# Nanobody substitutions against a Bacteroidota rhodanese-like protein

The target was a rhodanese-like domain-containing protein from Bacteroidota.

Target sequence: MIKTMLILLGVITTMYLGYLAYRFVNLDSALATKIAKGGIILDVRTVKEYNTGHIKGSINISMGTIRDRYIELDPEKTYITTCSHGLRSVKVQKILKELGFKHVYNGGAWVDLEKIVNQQDNSK

Starting nanobody, numbered sequentially: DVQLVESGGGLVQPGGSLRLSCAASGRPFSDYNAGWFRQAPGKEREFIGVINWDGSRTYYAVSEKGRFTISRDNSKNTLYLQMNSLRPEDTAVYYCAAFRRLRYYDTEPPQRYWGQGTLVTVSS

Modelled complex:
């Protein structure tokens, strides 16, 4: 009974860690390629948050204002959304897709995305 | 279908002021968020600002230290751009754009409607 429960917990934990590793490896690689091909990093944090630190070259349109401001973006270009923890960036990705944007990708937390950007700059 | 026609462009000296108008027809302009763009020769179209459908919120993408002001008069179906302290680098074709306000029950992305543009030349 205890032995069976420990085996089941071990299997679930291993599958979850494998899923996380798969997501991390594939998301980072796909994002790096998109940024290298001219993808625009869209930081959806507040102006105050953006001013405390952000990815060089990114643009800032907060999630709370995106429905008023999306016209400033070109729906044919590629955008990578980013925020503090990856929740707002997913919401904005969905909003922009509903508005007819064709190439919008979730970049997750901006500090993690910045590492990908810096690795590309070092390899050049 | 909303149709947009810009007017008020012309030749102005550096330091001068100019007010552009955008007349909307075909549908009530109060159903639309609207904004201004410009395109200088050999450059990509540049976002200037957007004003929401009732005029309560305005967003400017370019920090011009308050040189440009967007306003609207829904009773006249007209959008305005007040430009002050003009510089030669403000020389461009200025475009009016409109897109229908988003509501939670909307099921389709709003179309973007563009005027034909009005030329502003800033030169001594």
């Amino acid at each position: 009974m205890i032995k069976t429960m420990l085996i089941l917990l071990g299997v679930i934990t291993t599958m979850y860690l494998g899923y996380l590793a798969y997501r991390f490896v594939n998301l980072d690689s796909a994002l790096a390629t998109k940024i290298a091909k001219g993808g625009i990093i869209l930081d959806v944090r507040t102006v105050k948050e953006y001013n405390t630190g952000h990815i060089k070259g990114s643009i800032n349109i907060s999630m709370g204002t995106i429905r008023d401001r999306y016209i400033e973006l070109d729906p044919e270009k590629t955008y990578i959304t980013t925020c503090s923890h990856g929740l707002r960036s997913v919401k904005v990705q969905k909003i922009l897709k509903e508005l007819g944007f064709k190439h919008v990708y979730n970049g997750g937390a901006w500090v993690d995305l910045e590492k990908i950007v810096n690795q590309q700059d070092n390899s050049k | 279908d909303v149709q947009l026609v810009e007017s008020g462009g012309g030749l102005v000296q550096p330091g001068g002021s100019l007010r552009l108008s955008c007349a909307a027809s075909g549908r009530p302009f109060s159903d639309y968020n609207a904004g201004w763009f410009r395109q200088a020769p050999g450059k990509e179209r540049e976002f200037i600002g957007v004003i929401n459908w009732d005029g309560s919120r305005t967003y400017y993408a370019v920090s011009e230290k308050g040189r440009f002001t967007i306003s609207r008069d829904n009773s006249k179906n007209t959008l305005y751009l007040q430009m002050n302290s003009l510089r030669p680098e403000d020389t461009a074709v200025y475009y009016c754009a409109a897109f229908r306000r988003l509501r939670y029950y909307d099921t389709e992305p709003p179309q973007r409607y563009w005027g034909q543009g009005t030329l502003v030349t800033v030169s001594s």

All structures and outcomes are computational predictions, not laboratory results.

## Tyr59Leu and Ala97His

Given Tyr59Leu in CDR2 and Ala97His in CDR3, the design was expected to fall short of the starting nanobody, the initial working design. The pair replaced an aromatic ring with an aliphatic chain and a methyl group with a polar ring. Neither design was placed reliably on the target, so contacts could not explain the loss.

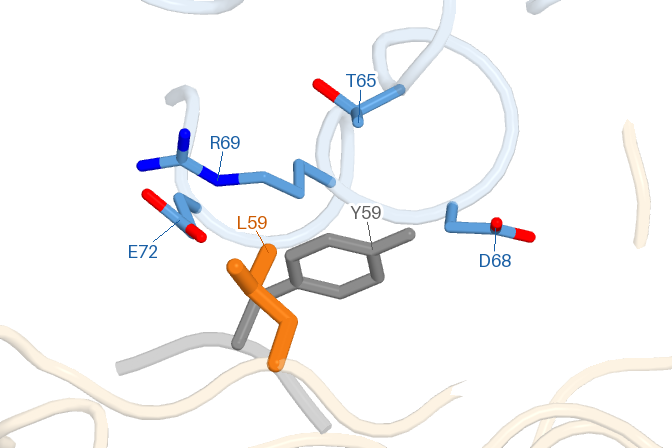
Tyr59Leu, with the old side chain in gray, the new one in orange, and target Thr65, Asp68, Arg69 and Glu72 in blue. Only one of the repeated predictions is pictured each time, with dashes for its possible hydrogen bonds; the description keeps to bonds found in a majority of the models.

## Ala97Ile

Ala97Ile in CDR3 made little difference to predicted complex formation. The larger, branched side chain rested against target Ile71, a chemically compatible partner, but this contact brought no evident advantage and alanine was retained.

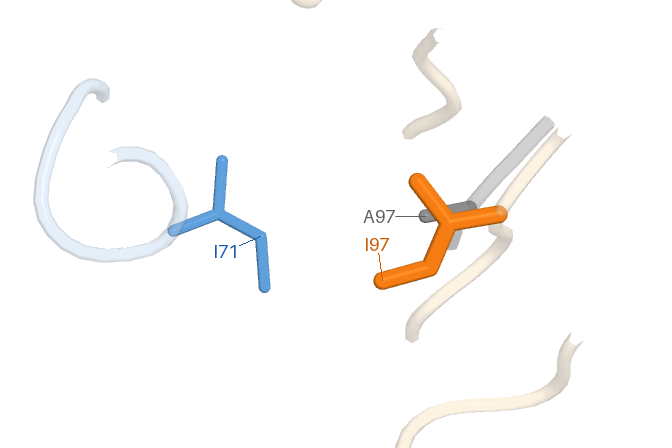
Ala97Ile with target Ile71.

## Phe99Leu and Arg112Ile

The computed affinity of the design carrying Phe99Leu and Arg112Ile came out behind that of the working design. CDR3 lost both an aromatic ring and a positive charge, and no dependable complex showed which mattered.

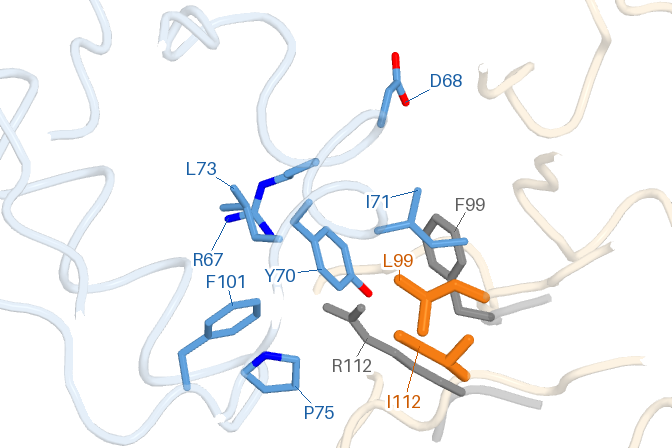
Phe99Leu and Arg112Ile with target residues including Arg67, Tyr70, Ile71 and Pro75.

## Arg57Pro

With Arg57Pro in CDR2, predicted binding weakened. Proline removed a charge and restricted the backbone; either might have been costly, but the binding geometry remained uncertain.

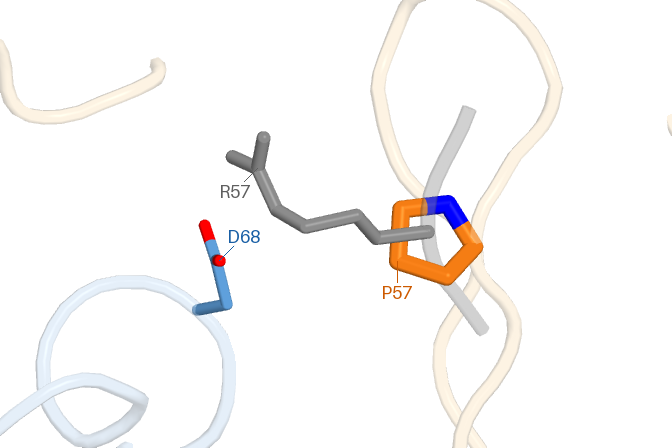
Arg57Pro with target Asp68.

## Tyr59Phe and Arg112Lys

With Tyr59Phe in CDR2 and Arg112Lys in CDR3 applied, modelled binding was reduced. Although conservative, both substitutions gave up hydrogen-bonding capacity. The interface was unresolved, and their effects could not be separated.

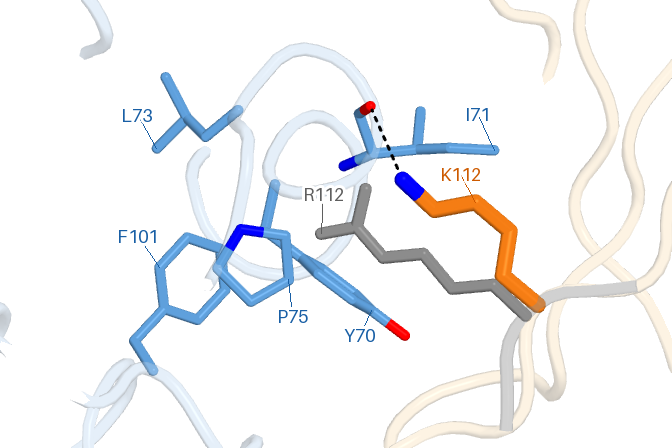
Arg112Lys with target Tyr70, Ile71, Leu73, Pro75 and Phe101.

## Arg112Val

Given Arg112Val, the design was expected to bind less well than the working design. This single change suggested that arginine's length or polar tip was useful in CDR3, although no trustworthy contacts were available to confirm it.

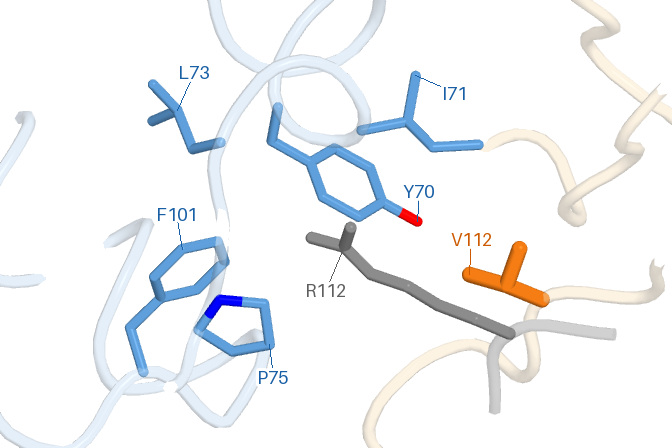
Arg112Val with target Tyr70, Ile71, Leu73, Pro75 and Phe101.

## Arg57Ser

The predicted consequence of Arg57Ser was a loss in complex formation. Contacts were again undefined. Because serine lacks proline's backbone constraint, the two results together pointed to removal of the CDR2 arginine as a shared cost.

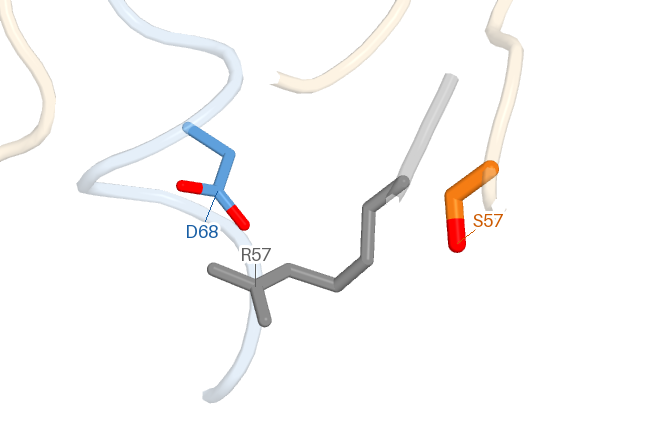
Arg57Ser with target Asp68.

## Leu102Tyr

The computed affinity of the Leu102Tyr design came out ahead, and it replaced the starting nanobody as the working design. The binder now adopted a defined position, with Tyr102 in CDR3 lying against target Arg67. An aromatic ring offers arginine a broader, flatter surface than leucine does, which may have accounted for the gain.

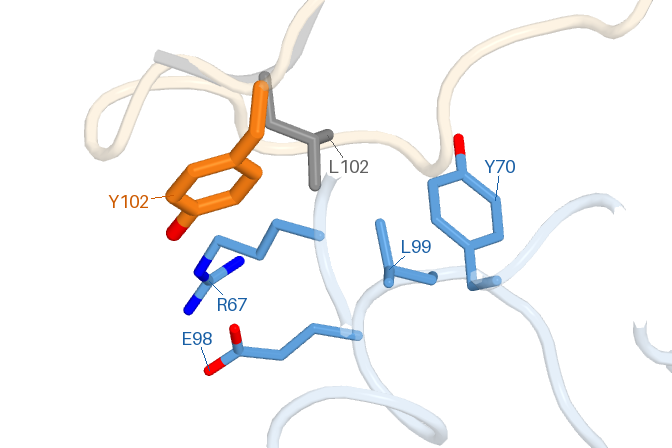
Leu102Tyr with target Arg67, Tyr70, Glu98 and Leu99.

## Asn33Asp

With Asn33Asp in CDR1, predicted binding weakened sharply. Asn33 had only grazed target Arg67 and Asp68, yet the substituted nanobody could no longer be positioned with confidence. The new negative charge may have been poorly accommodated near Asp68 in this background.

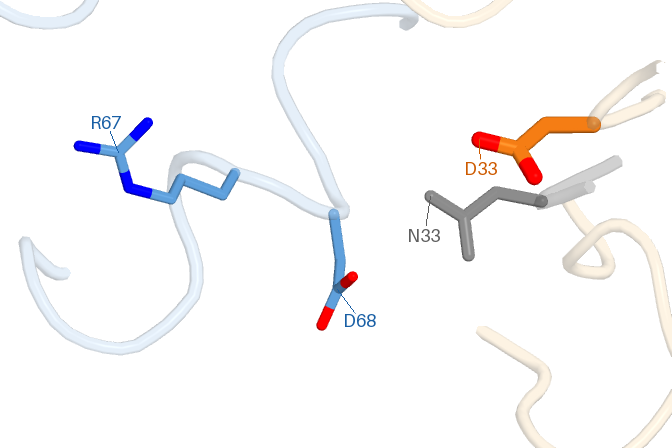
Asn33Asp with target Arg67 and Asp68.

## Ala97Val

With Ala97Val applied at the base of CDR3, modelled binding was greatly enhanced, and the substitution joined the working design. Alanine had scarcely reached target Ile71, whereas valine packed against it, although binder Val50 lost contact with target Arg69. Better hydrophobic filling was a plausible cause. Isoleucine had also reached Ile71 without benefit, but was tested before Leu102Tyr, so either size or background could have made the difference.

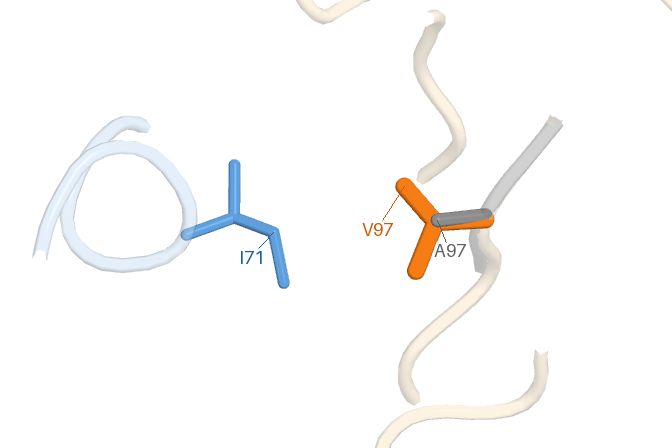
Ala97Val with target Ile71.

## Arg112Met

Given Arg112Met, the design was expected to fall far short of the working design. Arg112 had formed hydrogen bonds to the backbone of target Ile71 and Leu73 while lying against Ile71 and Pro75. Methionine left no reliable binding arrangement. Its side chain is long but cannot donate such bonds, suggesting that arginine's guanidinium group anchored CDR3 where the target helix gave way to a loop.

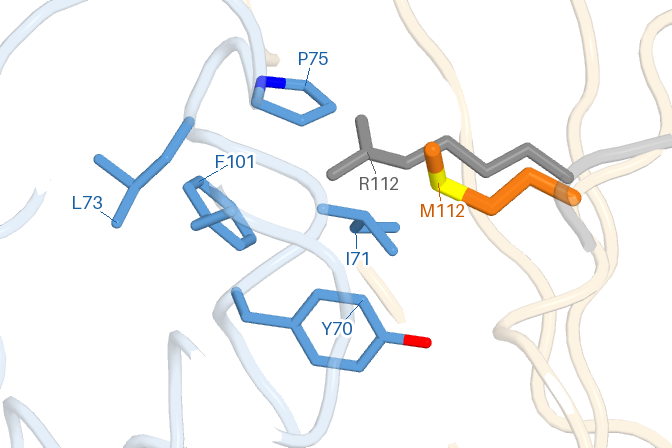
Arg112Met with target Tyr70, Ile71, Leu73, Pro75 and Phe101.

## Asn33Asp and Phe99Ser

Together, Asn33Asp in CDR1 and Phe99Ser in CDR3 produced a predicted gain in complex formation, and both were carried forward. Whereas Asn33 had merely brushed target Arg67, Asp33 packed against target Tyr70 and formed a hydrogen bond with it. Ser99 kept phenylalanine's contacts with Tyr70 and Ile71 and added its own hydrogen bond to Tyr70. Binder Tyr102 gained contact with target Glu98, while binder Val97 and Pro109 lost their packing against target Ile71 and Leu99, respectively.

Asn33Asp alone had been strongly unfavorable, so the smaller serine may have made room for a shared polar interaction. However, Ala97Val had been added in the meantime and Phe99Ser was never tested alone, so neither member of the pair could be credited individually.

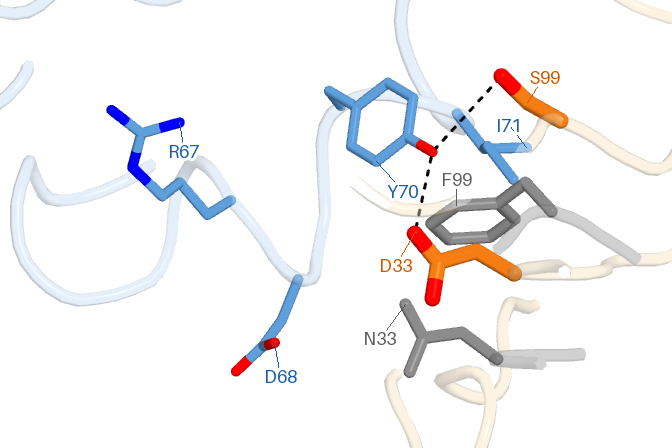
Asn33Asp and Phe99Ser with target Arg67, Asp68, Tyr70 and Ile71.

## Tyr59Ile

Set against the new working design, Tyr59Ile came out behind in computed affinity. The CDR2 tyrosine had spanned target Thr65, Asp68 and Arg69. Isoleucine retained Asp68 and Arg69 but lost Thr65, probably because it lacked the ring's reach.

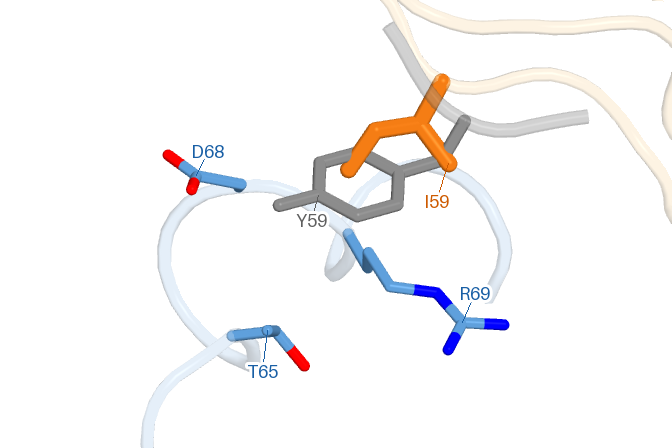
Tyr59Ile with target Thr65, Asp68 and Arg69.

## Val50Tyr

With Val50Tyr in CDR2, predicted binding weakened. Tyrosine preserved valine's contact with target Ile71, reached Asp68 and formed a hydrogen bond to the Arg67 backbone. Binder Tyr59 also gained a hydrogen bond to target Arg69, and binder Pro110 met target Gly100. However, Tyr59 lost its packing against target Thr65 and Asp68, as did binder Ser99 against target Tyr70. The bulky ring may have disturbed its neighbors more than the new contacts could repay.

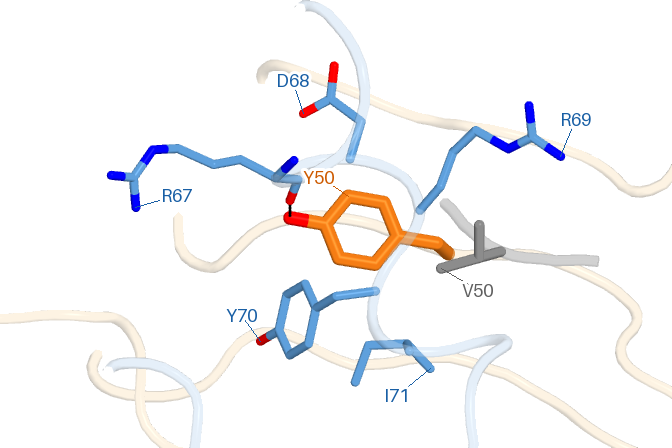
Val50Tyr with target Arg67, Asp68, Arg69, Tyr70 and Ile71.

## Tyr59Gln

With Tyr59Gln applied, modelled binding was reduced. Glutamine kept only target Arg69 among tyrosine's partners, and binder Ser99 lost contact with target Ile71. Although this patch was polar, a flexible amide apparently covered it less effectively than a broad ring.

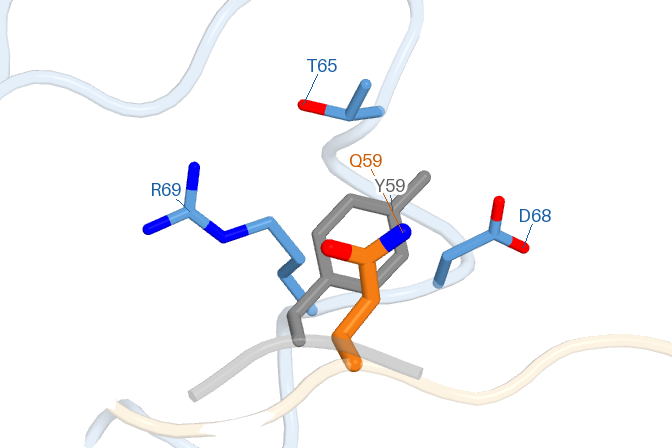
Tyr59Gln with target Thr65, Asp68 and Arg69.

## Asn52His and Ser99Leu

Given Asn52His in CDR2 and Ser99Leu in CDR3, the design was expected to bind more weakly than the working design. His52 formed a hydrogen bond to target Asp68, which asparagine had hardly contacted. Binder Leu99 packed against target Tyr70, Ile71 and Pro75 but lacked serine's hydrogen bond to Tyr70.

Packing also shifted elsewhere. Binder Phe47 and Val97 gained target Ile71, binder Tyr102 exchanged target Arg67 for Gly100, and binder Asp33 and Phe37 no longer packed against target Tyr70 and Ile71, respectively. Disruption around Tyr70 may have caused the loss, though neither substitution was isolated.

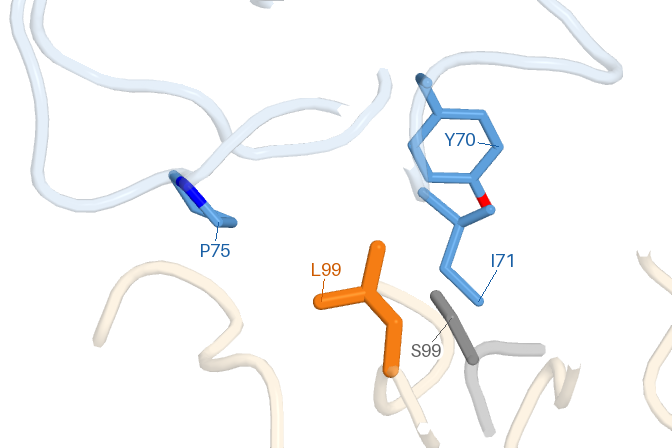
Ser99Leu with target Tyr70, Ile71 and Pro75.

## Arg57Asn

Arg57Asn left predicted complex formation about the same, and arginine was retained. Its salt bridge with target Asp68 became a hydrogen bond from asparagine, with packing preserved. A neutral donor thus appeared sufficient at this CDR2 position.

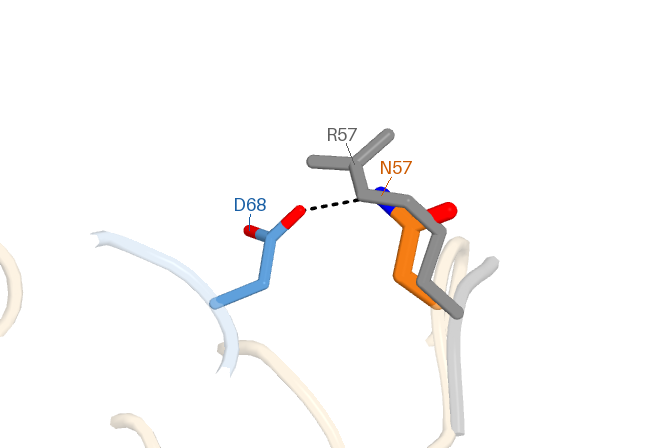
Arg57Asn with target Asp68.

## Asn33Asp, Ala97Val, Phe99Ser and Leu102Tyr combined

The best design overall carried these four substitutions. It had a confidently modelled interface and was predicted to bind far better than the starting nanobody.

Final sequence: DVQLVESGGGLVQPGGSLRLSCAASGRPFSDYDAGWFRQAPGKEREFIGVINWDGSRTYYAVSEKGRFTISRDNSKNTLYLQMNSLRPEDTAVYYCVASRRYRYYDTEPPQRYWGQGTLVTVSS

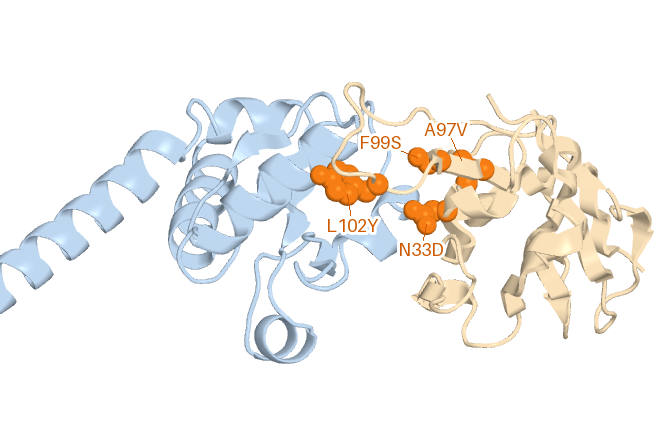
The final complex, with the target in pale blue, the binder in pale orange and side chains differing from the start as orange spheres.

The predictions favored a binder that surrounded the target's Arg67–Glu72 helical segment. Target Tyr70 was best served by small polar partners, binder Asp33 and Ser99 together. Target Ile71 took hydrophobic packing from binder Val50 and framework Phe37, which joined Phe47 against target Glu72. Valine was favored at binder position 97, although its Ile71 contact did not persist.

Around this core, the models favored aromatic breadth at binder Tyr59, across target Thr65, Asp68 and Arg69, and at Tyr102, across target Arg67, Glu98 and Leu99. Binder Pro109 and Pro110 added contacts with target Gly100 and Leu99. Position 57 accepted arginine or asparagine as a partner for target Asp68. Position 112 favored arginine, which in the final complex formed hydrogen bonds to the backbone of target Tyr70, Ile71 and Leu73.

The predictions argued against replacing binder Arg112 or Tyr59, placing tyrosine at position 50, using serine or proline at 57, or introducing Asp33 without its accompanying substitutions. Added contacts did not ensure better predicted binding when existing ones were lost.